The target is the bacterial UPF0235 protein E6K62_05540.

Target sequence: MMSPATGKRAAEPYVTISIRVQPRASRNAVVGWTGDSLNIRLMAPPVEGAANASCLKFLADLLDVPSLQLAILHGERSRQKVVRITGLSQEEVYARLKVPHTTLAPGGRGKG

Starting binder sequence: PNYTEEELRYAMEQAIRAGELGDQALARNVKDYLKYLLKMSDAEVKAFFERVRKELGYDFPLQ

A model of the two together, with the target as the first chain:
Amino acid sequence: MMSPATGKRAAEPYVTISIRVQPRASRNAVVGWTGDSLNIRLMAPPVEGAANASCLKFLADLLDVPSLQLAILHGERSRQKVVRITGLSQEEVYARLKVPHTTLAPGGRGKG
Amino acid sequence: PNYTEEELRYAMEQAIRAGELGDQALARNVKDYLKYLLKMSDAEVKAFFERVRKELGYDFPLQ
Repeated sequence: MMSPATGKRAAEPYVTISIRVQPRASRNAVVGWTGDSLNIRLMAPPVEGAANASCLKFLADLLDVPSLQLAILHGERSRQKVVRITGLSQEEVYARLKVPHTTLAPGGRGKG
Repeated sequence: PNYTEEELRYAMEQAIRAGELGDQALARNVKDYLKYLLKMSDAEVKAFFERVRKELGYDFPLQ
């Protein structure tokens, strides 16, 4: 492999979504959309890094991608955040963010 | 520890990628992942990023 001194790799393209987080919830859940912002509830306490890590993990699970393919571009200290996602198109992101119907299989949402 | 070797390897790969790309958002997410999802101590996180710096051959600043 080339050494780090040989240059930077090309940046991967990404898409963004706007979200609004309500912390200290009894469970993680998608609440719905308000305009272009996805409202979510998180169990995490309102400690900046912990809430951010929980937020990205929850979204990554919904999108069925590894959690480090997401990052917060804006709003690390705010309930209103802009999240960057690599590895999916805009259409795929929006399609996967719809809350799955849990009635397709007994007792489950289809995520582990 | 509250984490597996596979989780650590994954985080290391992503941290190195963040340094190669100059990607501060990914670097911050790796730090939070280690601390809050993998439950690493501050000393463990510091040691982790020291290893990343050695792999990259320079200081990799977190912002």

All structures and binding changes described here are computed predictions, not measurements.

## Design 1: position 20

Against the running best, so far the starting binder, glutamate 20 to lysine likely loses heavily on binding. Glu20, in the binder's first helix, lies at the edge of target Arg9, and with lysine the model finds no reliable placement for the binder. Putting a positive charge beside that arginine plausibly turns attraction into repulsion.

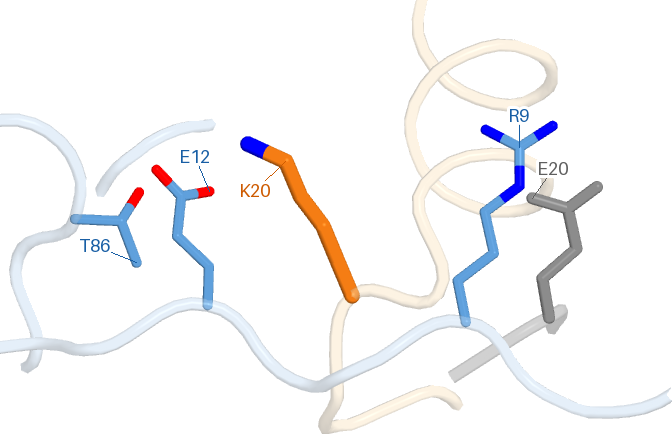
Glutamate 20 to lysine, overlaid on the earlier pose near target Arg9, Glu12 and Thr86, with the old side chain gray, the new one orange and target residues blue. In every panel, a dashed line is a polar contact in that particular model; only those that persist from model to model count as bonds in the text.

## Design 2: position 33

Tyrosine 33 to arginine is predicted to reduce binding sharply. Tyr33, in the binder's second helix, rests against target Leu68, whereas the arginine variant has no dependable bound structure. A broad aromatic ring probably covers this hydrophobic side chain better than a flexible, charged one can.

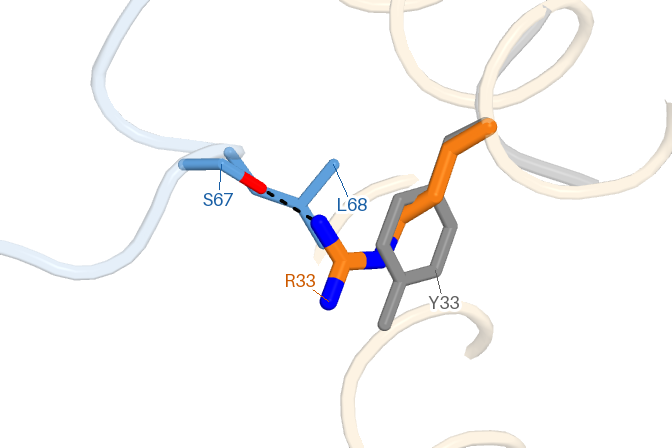
Tyrosine 33 to arginine, with target Ser67 and Leu68.

## Design 3: position 40

With methionine 40 to phenylalanine, the binder may well bind the target more avidly. Neither side chain at this loop position makes lasting contact with the target, so the contacts do not explain the gain. This design becomes the running best.

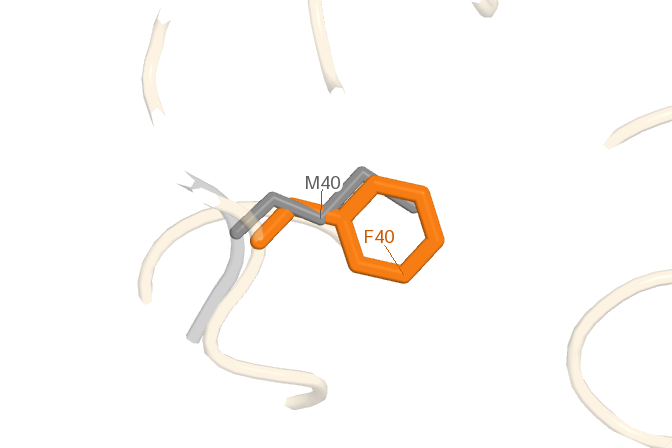
Methionine 40 to phenylalanine, with no target residue close enough to show.

## Design 4: positions 17, 28 and 29

The set of arginine 17 to lysine, arginine 28 to lysine and asparagine 29 to aspartate is predicted to underperform the running best badly. Beforehand, binder Arg17 forms a salt bridge with target Glu12, while Arg28 pairs with target Glu76 and hydrogen bonds to the Ile72 backbone. Binder Asn29 hydrogen bonds to the backbone of target Ser67 and Leu70.

The variant's placement is uncertain. Lysine keeps the charge but offers less reach and fewer hydrogen bonds, and aspartate lacks asparagine's donor group. Any of the three could be responsible.

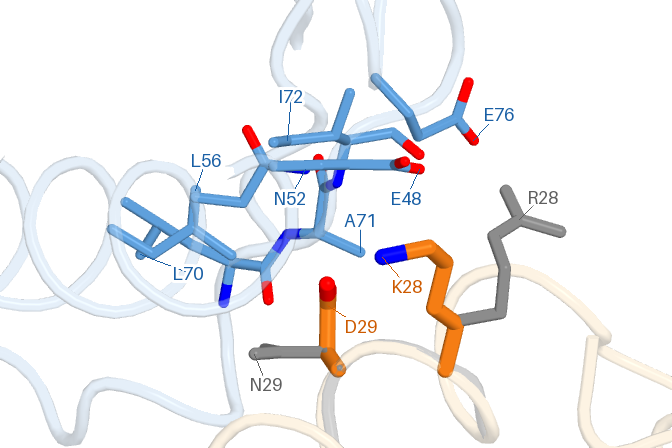
Asparagine 29 to aspartate and arginine 28 to lysine, overlaid on the earlier pose near target Leu56, Leu70, Ile72 and Glu76.

## Design 5: position 20

As a variant of the running best, which now carries Phe40, glutamate 20 to lysine is predicted to be a much weaker binder. The glutamate skims target Gly7, Lys8 and Arg9, and its replacement again leaves the complex poorly defined. The repeat supports the inference that this basic stretch disfavors another positive charge.

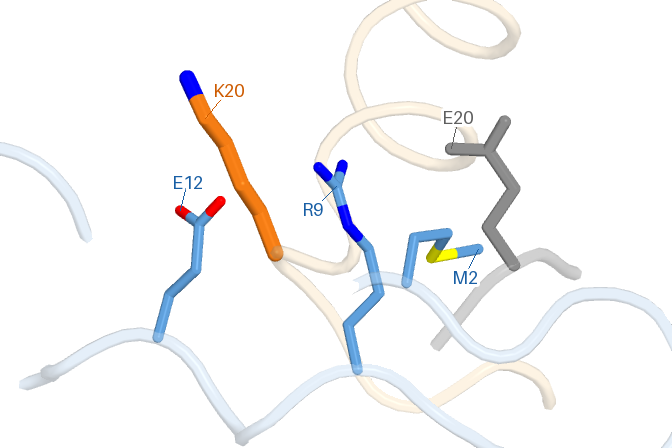
Glutamate 20 to lysine, overlaid on the earlier pose near target Met2, Arg9 and Glu12.

## Design 6: positions 14, 46 and 54

The mutant with glutamine 14 to valine, lysine 46 to alanine and lysine 54 to alanine is expected to bind more avidly than the running best. Binder Val14 sits against target Leu68 as the glutamine does, while positions 46 and 54, in the third helix, have no consistent target contact before or after. Elsewhere, binder Asp32 gains contact with target Gly49, and binder Val30 eases away from Leu68.

Valine may be the better hydrophobic partner for leucine, but no design isolates its contribution. All three substitutions carry forward into the new running best.

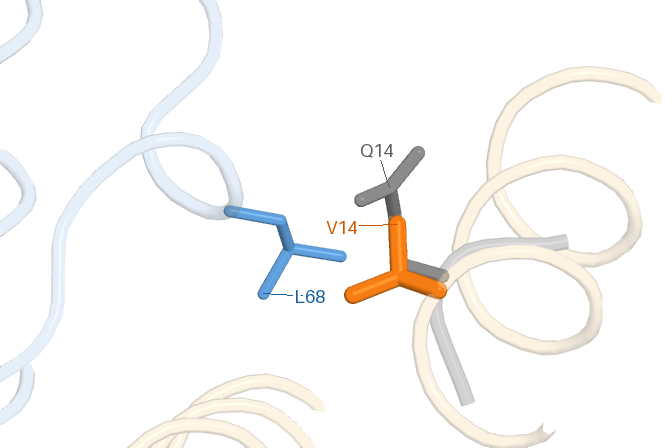
Glutamine 14 to valine, with target Leu68.

## Design 7: positions 28, 32 and 36

Against the running best, arginine 28 to leucine with aspartate 32 to threonine and tyrosine 36 to arginine likely loses on binding by a wide margin. Binder Arg28 pairs with target Glu76, Asp32 lies against target Gly49, and Tyr36 covers Gly49 and Ala50. No convincing complex emerges for the variant. Leucine cannot form the salt bridge, and arginine may fit those small helix residues less well than a flat ring, though the effects cannot be separated.

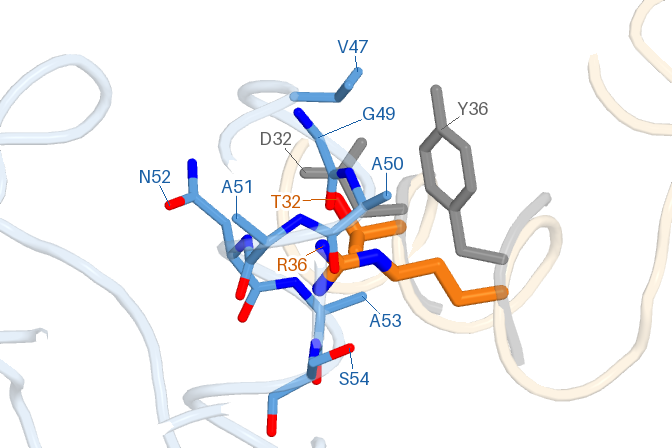
Tyrosine 36 to arginine and aspartate 32 to threonine, overlaid on the earlier pose near target Gly49, Ala50 and Ala53.

## Design 8: positions 21, 31 and 53

Leucine 21 to aspartate, lysine 31 to arginine and arginine 53 to glutamine together are predicted to do little to binding. Binder Leu21 only grazes target Arg9 and Ala11, whereas Asp21 forms a salt bridge with Arg9. The other two positions make no regular target contact in either form. An exposed ion pair may barely repay the cost of displacing water, and the running best stands.

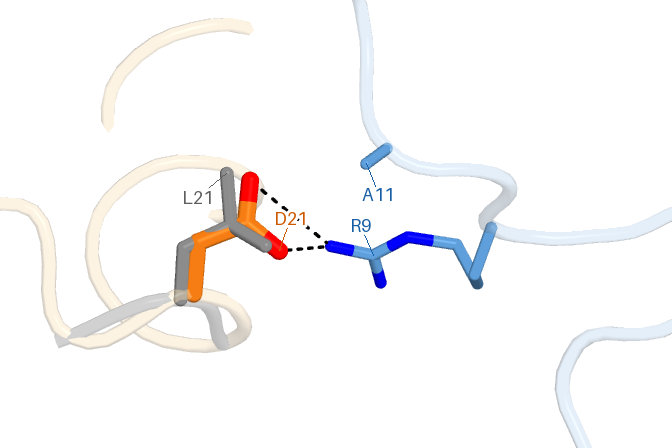
Leucine 21 to aspartate, with target Arg9 and Ala11.

## Design 9: positions 25, 26 and 33

With alanine 25 to phenylalanine, leucine 26 to tryptophan and tyrosine 33 to valine, the binder may well bind far less avidly. Binder Ala25 sits just off the target strand at Ala71 to Leu73, Leu26 brushes target Leu68, Leu70, Ala71 and Arg84, and Tyr33 leans on Leu68. The model cannot place the variant reliably. Two new rings could crowd the strand, and valine removes the aromatic cover from Leu68.

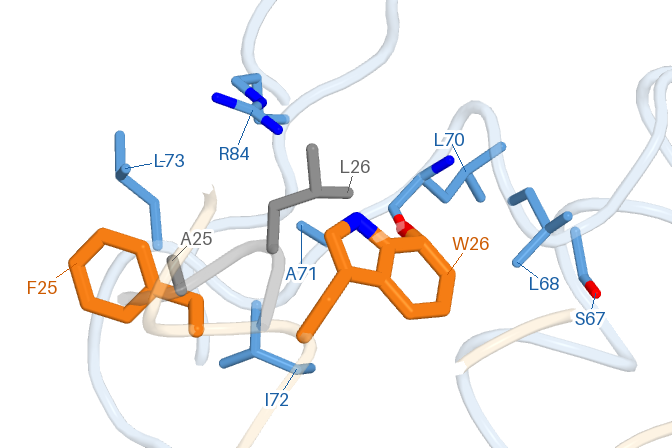
Leucine 26 to tryptophan and alanine 25 to phenylalanine, with target Leu68, Leu70 to Leu73, and Arg84.

## Design 10: positions 26, 29 and 37

The set of leucine 26 to methionine, asparagine 29 to tryptophan and leucine 37 to glycine is predicted to fall far short of the running best. Binder Leu26 loses its branched shape beside the target strand. Asn29 touches target Leu56 as well as bonding to the backbone, and Leu37 nestles against target Ala53 and Lys57. The variant has no settled binding mode. Tryptophan probably cannot reproduce those hydrogen bonds, while glycine removes a hydrophobic contact and may loosen the helix.

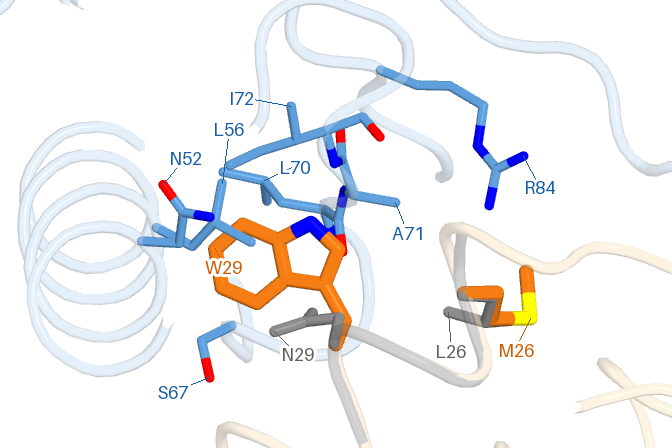
Asparagine 29 to tryptophan and leucine 26 to methionine, overlaid on the earlier pose near target Leu56, Ser67, Leu70 and Arg84.

## Design 11: position 6

As a variant of the running best, glutamate 6 to alanine is predicted to be about as effective a binder. Neither residue in this part of the binder's first helix engages the target, and the substitution is not kept.

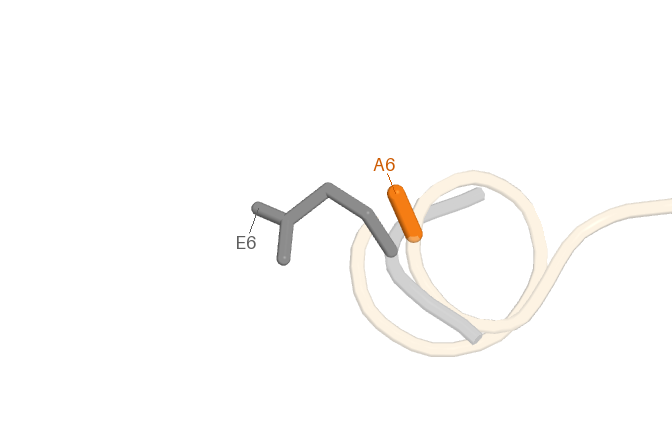
Glutamate 6 to alanine, with no target residue in range.

## Design 12: position 2

The asparagine 2 to histidine mutant is expected to bind much as the running best does. This loop position at the binder's amino terminus makes no sustained target contact either way, and Asn2 stays.

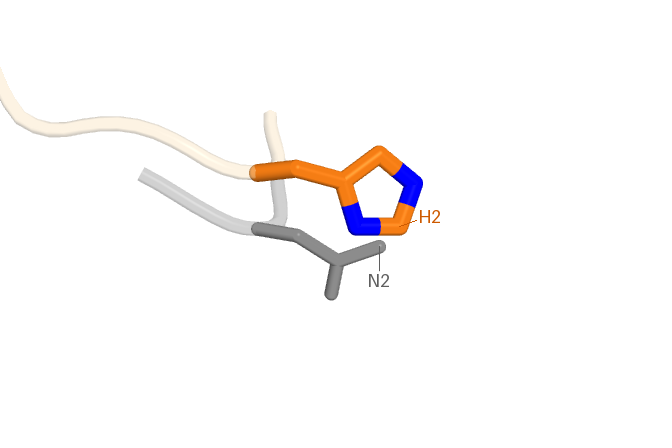
Asparagine 2 to histidine, with no nearby target residue to show.

## Design 13: position 37

Against the running best, leucine 37 to methionine likely ties on binding. Both binder side chains lie against target Ala53 and Lys57, suggesting that a similarly sized hydrophobic residue can cover the alanine and the lysine's carbon chain. Leu37 is retained.

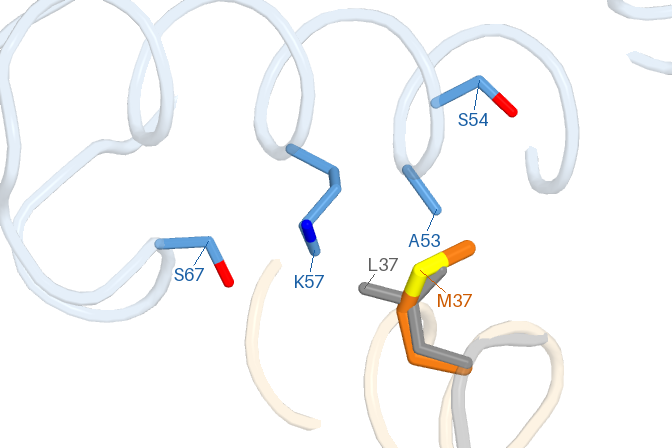
Leucine 37 to methionine, with target Ala53, Ser54, Lys57 and Ser67.

## Design 14: position 30

Valine 30 to isoleucine is predicted to reduce binding severely. Binder Val30 has only marginal contact with target Leu68, yet the isoleucine variant yields no trustworthy complex. The extra carbon might crowd Leu68 or the binder's own core, but so light a contact does not explain the size of the loss.

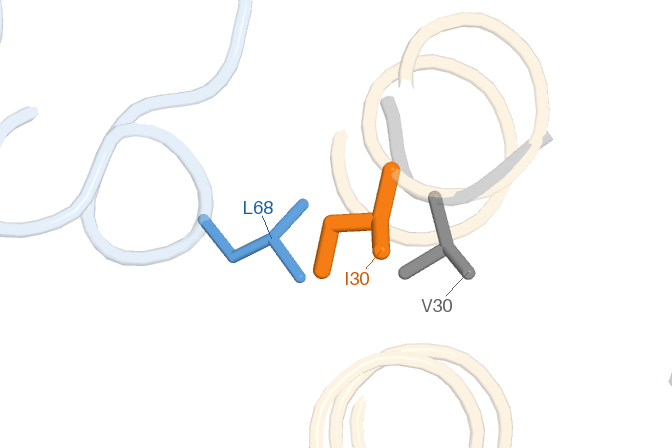
Valine 30 to isoleucine, overlaid on the earlier pose near target Leu68.

## Design 15: positions 11, 33 and 36

With alanine 11 to tyrosine, tyrosine 33 to isoleucine and tyrosine 36 to methionine, the binder may well bind much less avidly. Binder Ala11 borders target Leu68, Tyr33 presses on it, and Tyr36 lies over target Gly49 and Ala50. The variant's position is unresolved. Added bulk at 11 or the loss of either ring could be the cause, and every replacement of Tyr33 so far accompanies a large predicted loss.

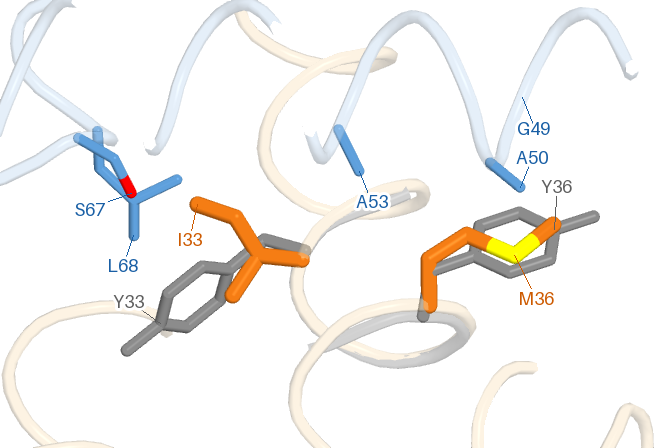
Tyrosine 36 to methionine and tyrosine 33 to isoleucine, overlaid on the earlier pose near target Gly49, Ala50 and Leu68.

## Design 16: position 26

Leucine 26 to methionine on its own is predicted to underperform the running best. Binder Leu26 lightly touches target Leu68, Leu70, Ala71 and Arg84, while methionine reaches only the last two. Leucine's branched shape seems to fit beside the two target leucines better. The loss is milder than in design 10, suggesting that the other substitutions there also contribute.

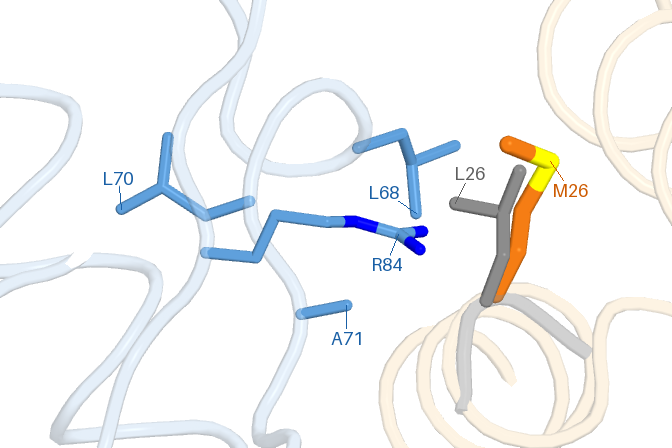
Leucine 26 to methionine, with target Leu68, Leu70, Ala71 and Arg84.

## Best design and target preferences

The best overall is design 6, which carries Val14, Phe40, Ala46 and Ala54. It has a confidently modelled interface and is predicted to bind better than the starting binder.

Final binder sequence: PNYTEEELRYAMEVAIRAGELGDQALARNVKDYLKYLLKFSDAEVAAFFERVRAELGYDFPLQ

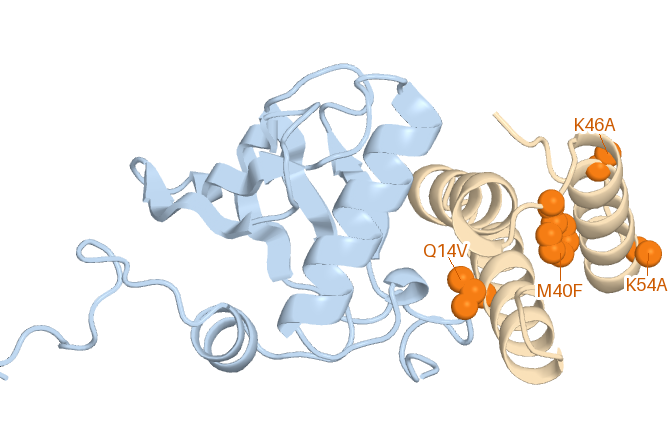
The final complex, with the target pale blue, the binder pale orange and side chains that differ from the start as orange spheres.

The predictions favor hydrophobic cover for target Leu68, supplied by binder Tyr10, Val14 and Tyr33, with the ring at 33 best preserved. Along the target helix, they favor binder Asp32 and the flat Tyr36 over the Gly49 and Ala50 patch, and leucine or methionine at 37 against Ala53 and Lys57.

The modelled polar anchors are binder Asn29, bonded to the target backbone at Ser67 and Leu70, binder Arg28 with target Glu76, and binder Asp23 with target Arg84. Evidence for the individual needs of positions 28, 29, 32 and 36 comes only from combined substitutions, and positions 10 and 23 are untested.

The predictions argue against lysine at binder position 20 near target Arg9, against enlarging Val30 and against replacing Leu26. Added bulk at 11 or 25 is suspect, though neither is tested alone.